User: A tyrosine flanked by cysteines stands out in the target's C-terminal loop, at one edge of the site. The target is a Fur family ferric uptake regulator from Sinomicrobium, and the binder is a nanobody.

Target sequence: MSAAMTPVNKDIENLLRSHRLKRTSARMEILSLLLGSSHTISYNDISDALGDNFDKSTVYRTLNSFEEKGIIHAVNDGTGGIKYAVTREEGREAHVHFKCDNCSQTYCLPDTKIPNVKAPRGFVIKNSSLLINGTCKYCS

Starting nanobody: EVQLVESGGGLVQAGGSLRLFCAASGFTVKTFATAWLRQAPGKRREWVALIDIFGKLKYADSVKDRFTISRDNAKNTVSLQMNSLKPEDTAIYFCARGYNMETDLWGQGTQVTVSS

Structure prediction before any mutation:
Amino acid sequence: MSAAMTPVNKDIENLLRSHRLKRTSARMEILSLLLGSSHTISYNDISDALGDNFDKSTVYRTLNSFEEKGIIHAVNDGTGGIKYAVTREEGREAHVHFKCDNCSQTYCLPDTKIPNVKAPRGFVIKNSSLLINGTCKYCS
Amino acid sequence: EVQLVESGGGLVQAGGSLRLFCAASGFTVKTFATAWLRQAPGKRREWVALIDIFGKLKYADSVKDRFTISRDNAKNTVSLQMNSLKPEDTAIYFCARGYNMETDLWGQGTQVTVSS
């Protein structure tokens, strides 16, 4: 019944524990927003949703910590700001995103694979990402 | 324990209205995106309406201006008001929860039948 006993809160606590982060209210609330969203969300989206409950530096520091630990990843979709999403295990090194040109929302496509590409001799691929532009099902 | 339960379906004449309800238990609807989807006989499941965690609403073109999704945080429900119903709206209607950009929870569905 309480937020601490729900399956979603248990998932968040397990996620924090598996990345060696202690539970804080800021960490719990920011991950809850990210996990509940149907699309990637920006720093401003998170900050606005949390209101005055947390100062902006706490939100920024928390997002940086999550990104540093690999809990979330940042997406630059060309809209001038950075958006975030929780990184799924099967998509950790493959970051495929879909940007809707109609509503400007950017979605993760965790089941979509980046094409196998070869780098020139002497170049080492560390990671790959793919941004697909189009019209999402909610705007079509 | 964690579940969505649809209600409010039934038989209605074309041009009529119905209101569907999606009751959540084990979690708070405010913290998740919620969608209505429908599946007509012999057809693939299609999305109908979405309300996101920020309160933004989206509708399929086929129902735009006729259907209204809303969220009642006090009752922990999401509802779908369906007006000007047409026979092609006949389907089983499901509510679904978005989690980590997937649908991770479905209701059992409620039948809506629109007679001509």

How should I read the results?

Expert: All structures and binding effects here are computed, and none is measured in a laboratory. Numbering runs sequentially along each chain, without an antibody scheme. Mutations are always in the binder, and each design is compared with the current lead, initially the starting nanobody.

User: In CDR2, F54 rests against the target's I41 and D45, and K58 against its C103 and Y138, that loop tyrosine. What do F54H and K58W do together?

Expert: The pair is predicted to be strongly deleterious. No reliable binding pose emerges, so new contacts cannot be read. Histidine is more polar than phenylalanine and tryptophan bulkier than lysine, and either could be responsible.

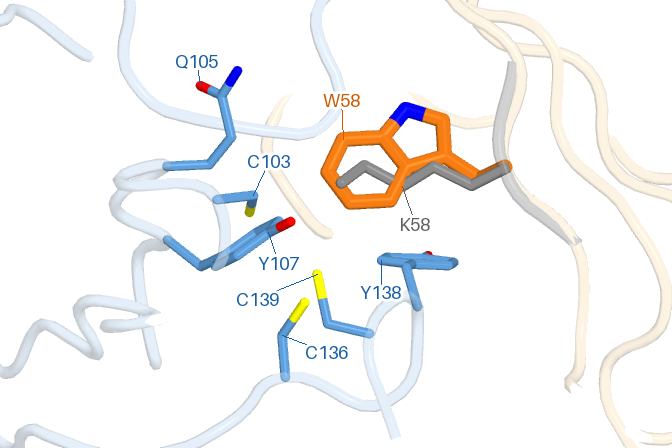
K58W laid onto the earlier design's pose near the target's C103, Y107 and Y138, with the old side chain gray, the new one orange and target residues blue. Each close-up shows one of several predicted models, with close polar atoms joined by dashes; the discussion ignores those that don't recur across predictions.

User: N100 in CDR3 touches the target's L35 and R88 and forms a backbone hydrogen bond with L35. What about N100K?

Expert: It is predicted to be deleterious, and the complex cannot be modelled with confidence. A longer side chain may fit poorly here, particularly one bringing positive charge toward R88.

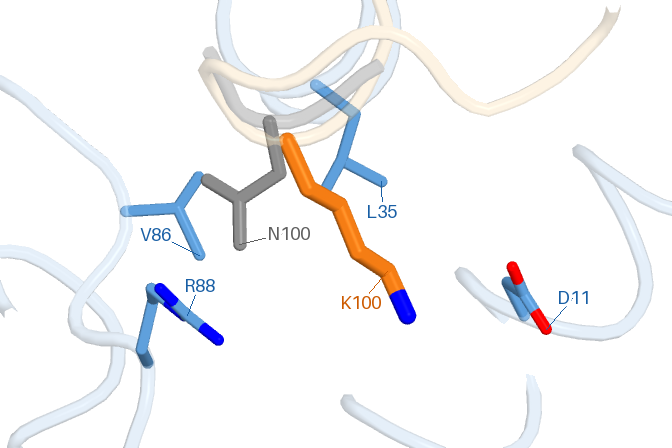
N100K with the target's D11, L35, V86 and R88.

User: In CDR1, F32 contacts the target's V8, and A33 bonds backbone to backbone with its G36. How do F32Y and A33Q fare?

Expert: This combination is predicted to be deleterious, with an uncertain pose. Glutamine may need more room than such a close backbone approach allows, though the tyrosine could also contribute.

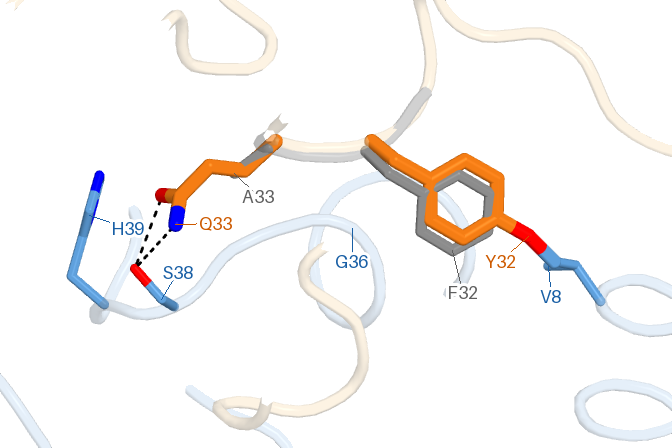
A33Q and F32Y beside the target's V8, G36, S38 and H39.

User: Next are R97L and E102L in CDR3. R97 only grazes the target's V8, while E102 forms a salt bridge with its R88.

Expert: A strongly deleterious effect is predicted, and the nanobody finds no dependable placement. Leucine cannot form the salt bridge, which is a plausible cause, but R97L is not tested separately.

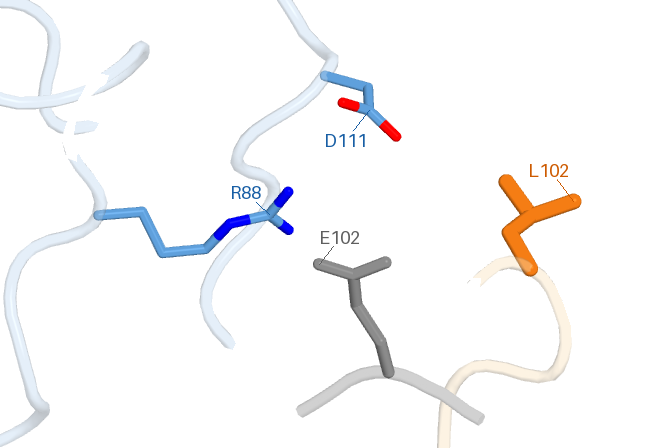
E102L laid onto the earlier design's pose, with the target's R88 and D111.

User: What about A33L with K56Y? A33 has its backbone bond to the target's G36, and K56 in CDR2 hardly reaches its Q105.

Expert: They are predicted to be deleterious, again without a trustworthy pose. Both designs that enlarge A33 lose ground, hinting at limited space, although each includes another mutation.

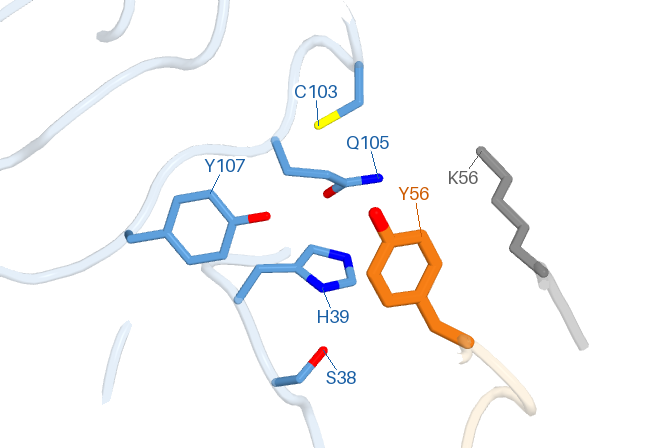
K56Y near the target's H39, C103, Q105 and Y107.

User: G98 in CDR3 makes only glancing contact with the target's L35 and G36. What happens with G98L?

Expert: G98L is predicted to be strongly beneficial, and this design becomes the current lead. L98 packs against the target's S38, as the binder's A33 and L50 now do. N100 gains a hydrogen bond to the backbone of the target's V86, while Y99 slips off its V8. Leucine probably fills space that glycine leaves empty, and may also stiffen CDR3.

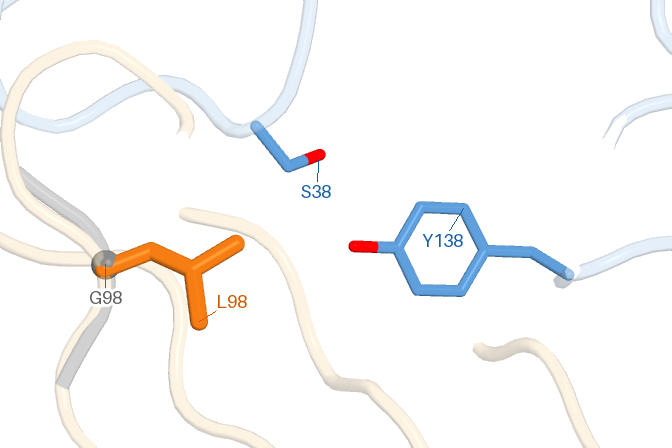
G98L with the target's S38 and Y138.

User: With L98 in place, consider F32L and L50Y. F32 touches the target's V8, and L50 in CDR2 lies against its S38 and Y138.

Expert: Together they are predicted to be strongly deleterious. L32 keeps V8 and adds the target's G36, and Y50 keeps both partners while hydrogen bonding to S38. However, the binder's A33 and L98 lose S38, and its framework D61 loses the target's S140. The larger ring may displace its neighbors, though F32L could share the blame.

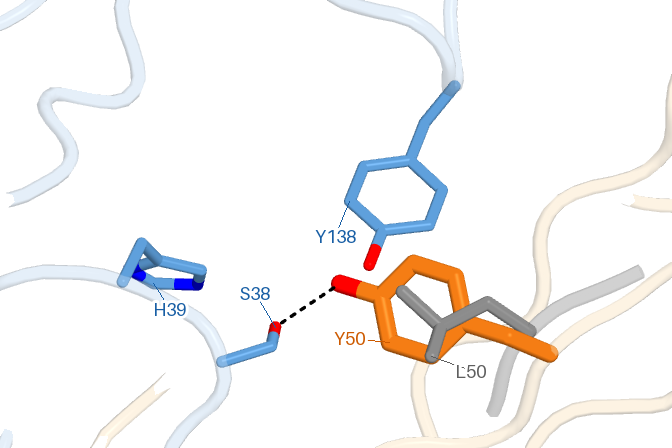
L50Y among the target's S38, H39 and Y138.

User: N100 now touches the target's L35 and bonds to the backbones of its L35 and V86. How does N100Y compare?

Expert: The mutation is predicted to be deleterious. Y100 retains the L35 contacts, packs against V86 and R88, and bonds to R88 through its own backbone. The V86 hydrogen bond disappears, as does the binder's D61 contact with the target's S140. The ring may be too bulky to sit comfortably.

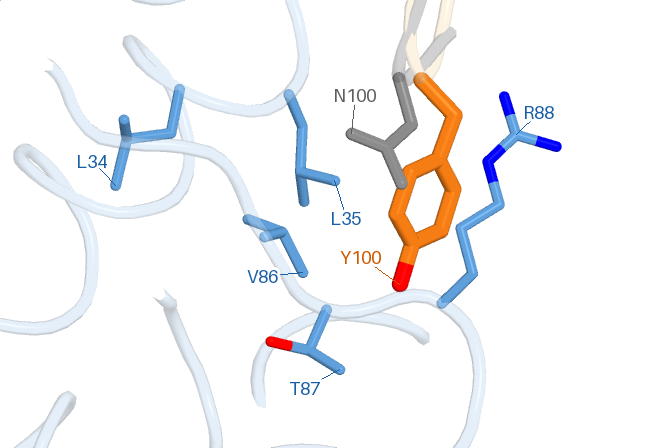
N100Y with the target's L34, L35, V86 and R88.

User: And N100W, replacing the same asparagine beside the target's L35 and V86?

Expert: Tryptophan is also predicted to be deleterious. It makes contacts like those of tyrosine while keeping a hydrogen bond to the V86 backbone. Loss of that bond therefore cannot explain every result here. A preference for a compact residue fits better, though the contacts do not establish it.

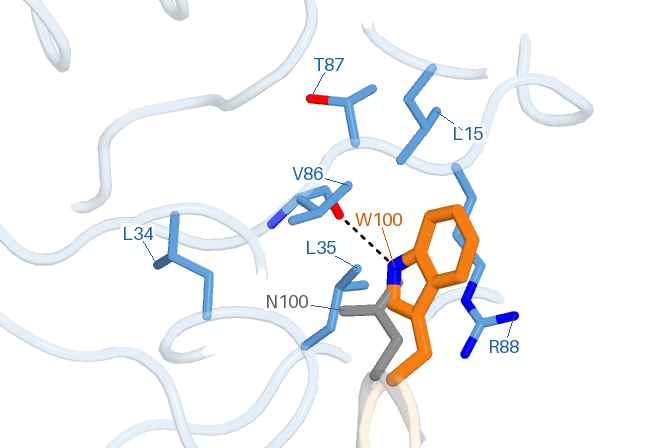
N100W with the target's L15, L35, V86 and R88.

User: What if L50Y comes with E102S? L50 contacts the target's S38 and Y138. E102 pairs with its R88, but also sits near its similarly charged D111.

Expert: The result is predicted to be strongly deleterious. S102 hydrogen bonds to R88, giving up the salt bridge along with the repulsion from D111. Y50 again bonds to S38, while the binder's A33 and L98 lose that residue and D61 loses the target's S140. The repeated pattern suggests crowding by tyrosine, but the lost charge pair may matter too.

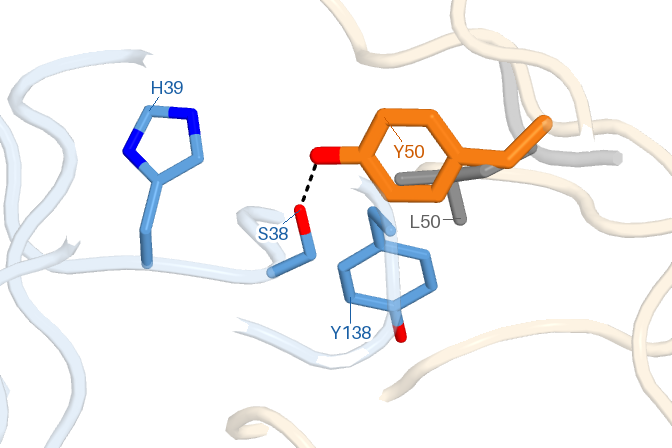
L50Y with the target's S38, H39 and Y138.

User: D52 in CDR2 just brushes the target's S38 and H39. What does D52S do?

Expert: It is predicted to be deleterious. S52 has no consistent contact with the target, although the binder's Y99 regains the target's V8. Such light contacts explain little, but aspartate might support the shape of CDR2 or offer polar interactions beyond serine's reach.

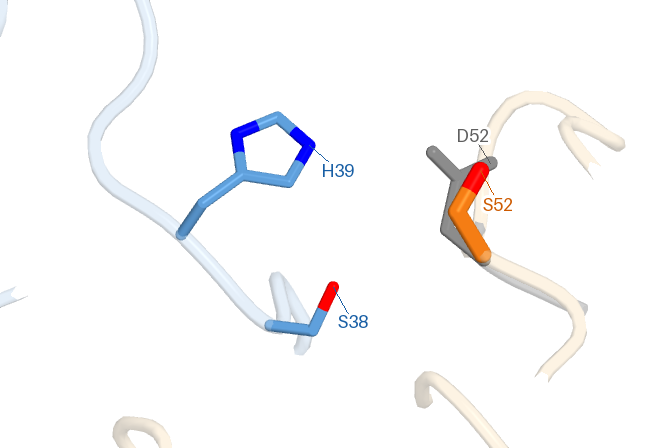
D52S near the target's S38 and H39.

User: T31 in CDR1 skims the target's S32 and G36. What about T31N?

Expert: This one is predicted to be neutral, and the current lead stays. N31 skims the same residues, so the position probably lies too far toward the rim for a modest polar swap to matter.

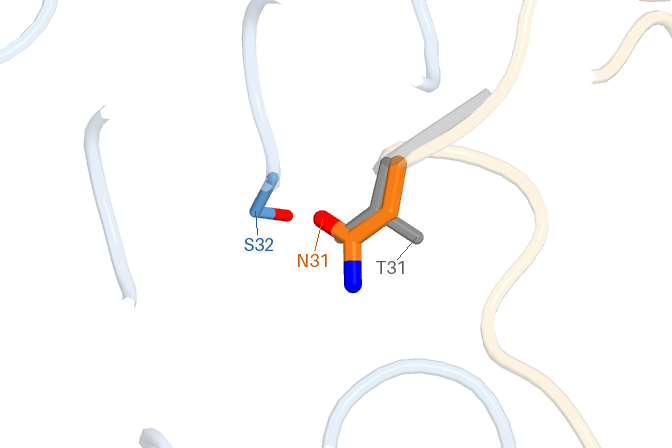
T31N near the target's S32.

User: Now take K58N and M101Q. K58 touches the target's C103 and Y138 and hydrogen bonds to its Y107. M101 in CDR3 contacts its S38, H39, T40, Y107 and C108.

Expert: The pair is predicted to be beneficial, and the current lead now carries both alongside G98L. N58 packs against the target's Y138 and C139. Q101 keeps S38, H39 and C108 and adds a hydrogen bond to the C108 backbone. The binder's L98 also reaches Y138, while its W47 loses a hydrogen bond to the target's K137 backbone. Glutamine may help by offering an amide to a strand's backbone with about methionine's reach, but neither mutation can be credited alone.

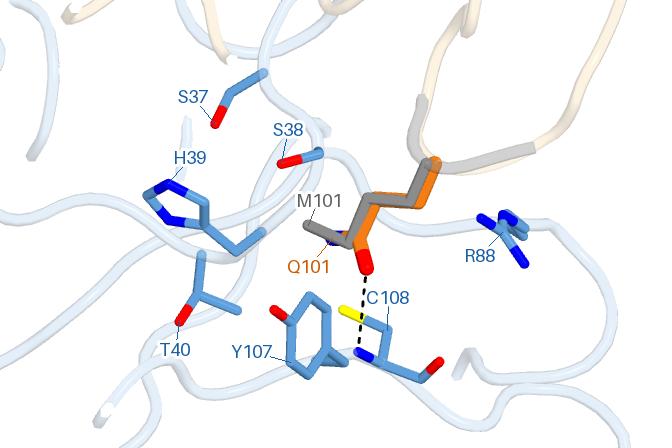
M101Q with the target's S38, H39, T40, Y107 and C108.

User: In this lead, F32 and the CDR3 residue Y99 both touch the target's V8, and Y99 also touches its L35. How do F32Y and Y99D fare?

Expert: They are predicted to be deleterious. Y32 still meets V8, but D99 gives up the hydrophobic contacts and lies near the target's D11. The binder's D61 also loses a backbone bond with the target's S140. Lost packing and charge repulsion are likely causes, although F32Y is never tested alone.

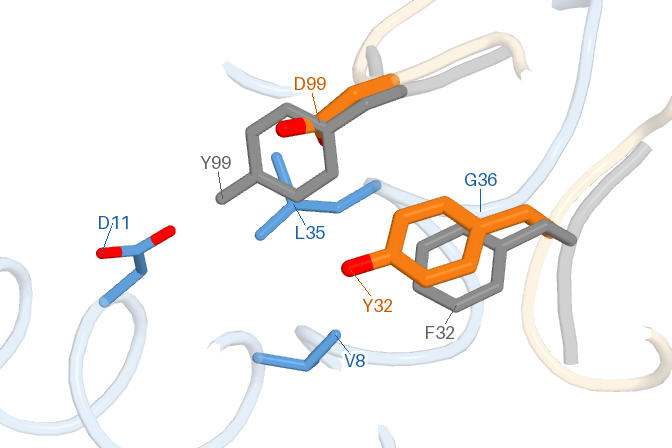
Y99D and F32Y with the target's V8, D11, L35 and G36.

User: F54 currently lies against the target's I41, D45 and A49. What is the effect of F54L?

Expert: A neutral effect is predicted, so the current lead keeps phenylalanine. L54 touches that patch only lightly, while the binder's D52 gains hydrogen bonds to the target's S37 and S38. Those may offset the looser packing.

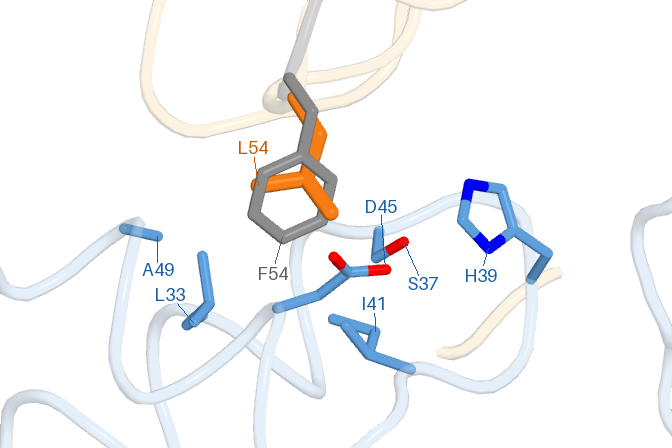
F54L with the target's L33, S37, H39, I41, D45 and A49.

User: And F54V with N100M? F54 covers that same patch, while N100 touches the target's L35 and uses its backbone to bond with L35 and R88.

Expert: That design is predicted to be strongly deleterious. V54 reaches only the target's D45. M100 keeps L35 and touches R88 but loses the hydrogen bond to it. The binder's D52 gains bonds to the target's S37 and S38, yet I53 loses the target's G36, and Q101 no longer packs against its H39 and C108. Valine may be too short, methionine too long, or both.

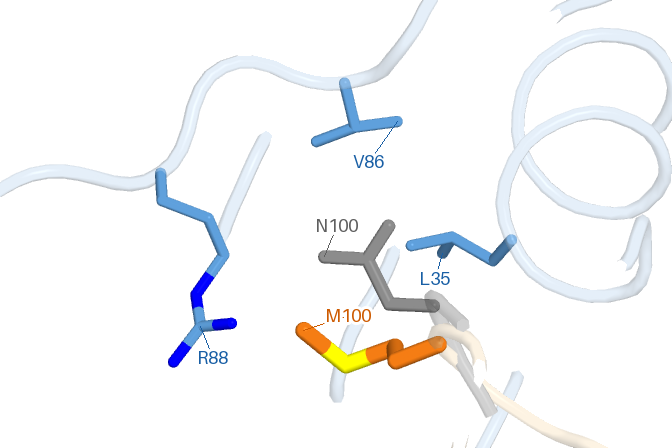
N100M with the target's L35, V86 and R88.

User: Which design is best overall?

Expert: The one carrying G98L, K58N and M101Q. It is predicted to be a large improvement on the start, with a confidently modelled interface.

Final nanobody: EVQLVESGGGLVQAGGSLRLFCAASGFTVKTFATAWLRQAPGKRREWVALIDIFGKLNYADSVKDRFTISRDNAKNTVSLQMNSLKPEDTAIYFCARLYNQETDLWGQGTQVTVSS

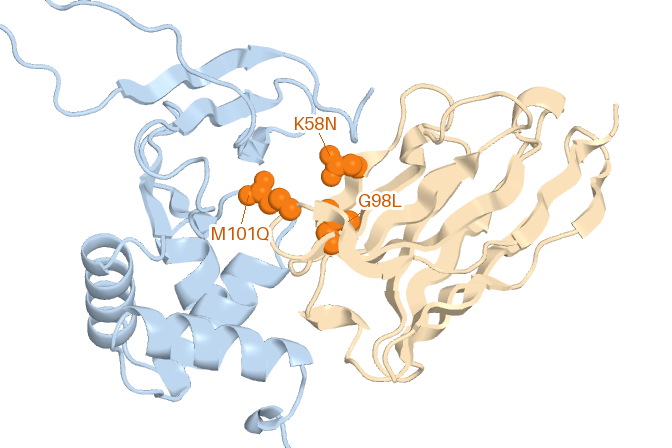
The whole final complex, with the target pale blue, the binder pale orange and the side chains that differ from the start as orange spheres.

User: What does this target want from a binder?

Expert: The predictions favor close packing around the target's S38 and Y138. Leucine at binder position 98 gives the clearest gain, in company with L50 and the small A33. Backbone bonds from the binder's A33 and N100 hold the target's G36 and L35, while F32 and Y99 cover its V8.

Among polar residues, the predictions favor the binder's compact N100, D52 near the target's H39, E102 opposite its R88, and N58 with Q101 as a pair. Position 54 accepts phenylalanine or leucine, and position 31 threonine or asparagine.

They disfavor larger residues at 100 and serine at 52. On the weaker evidence of paired mutations, they also argue against enlarging 33, tyrosine at 50, histidine or valine at 54, an acid at 99, and removing the charge at 102.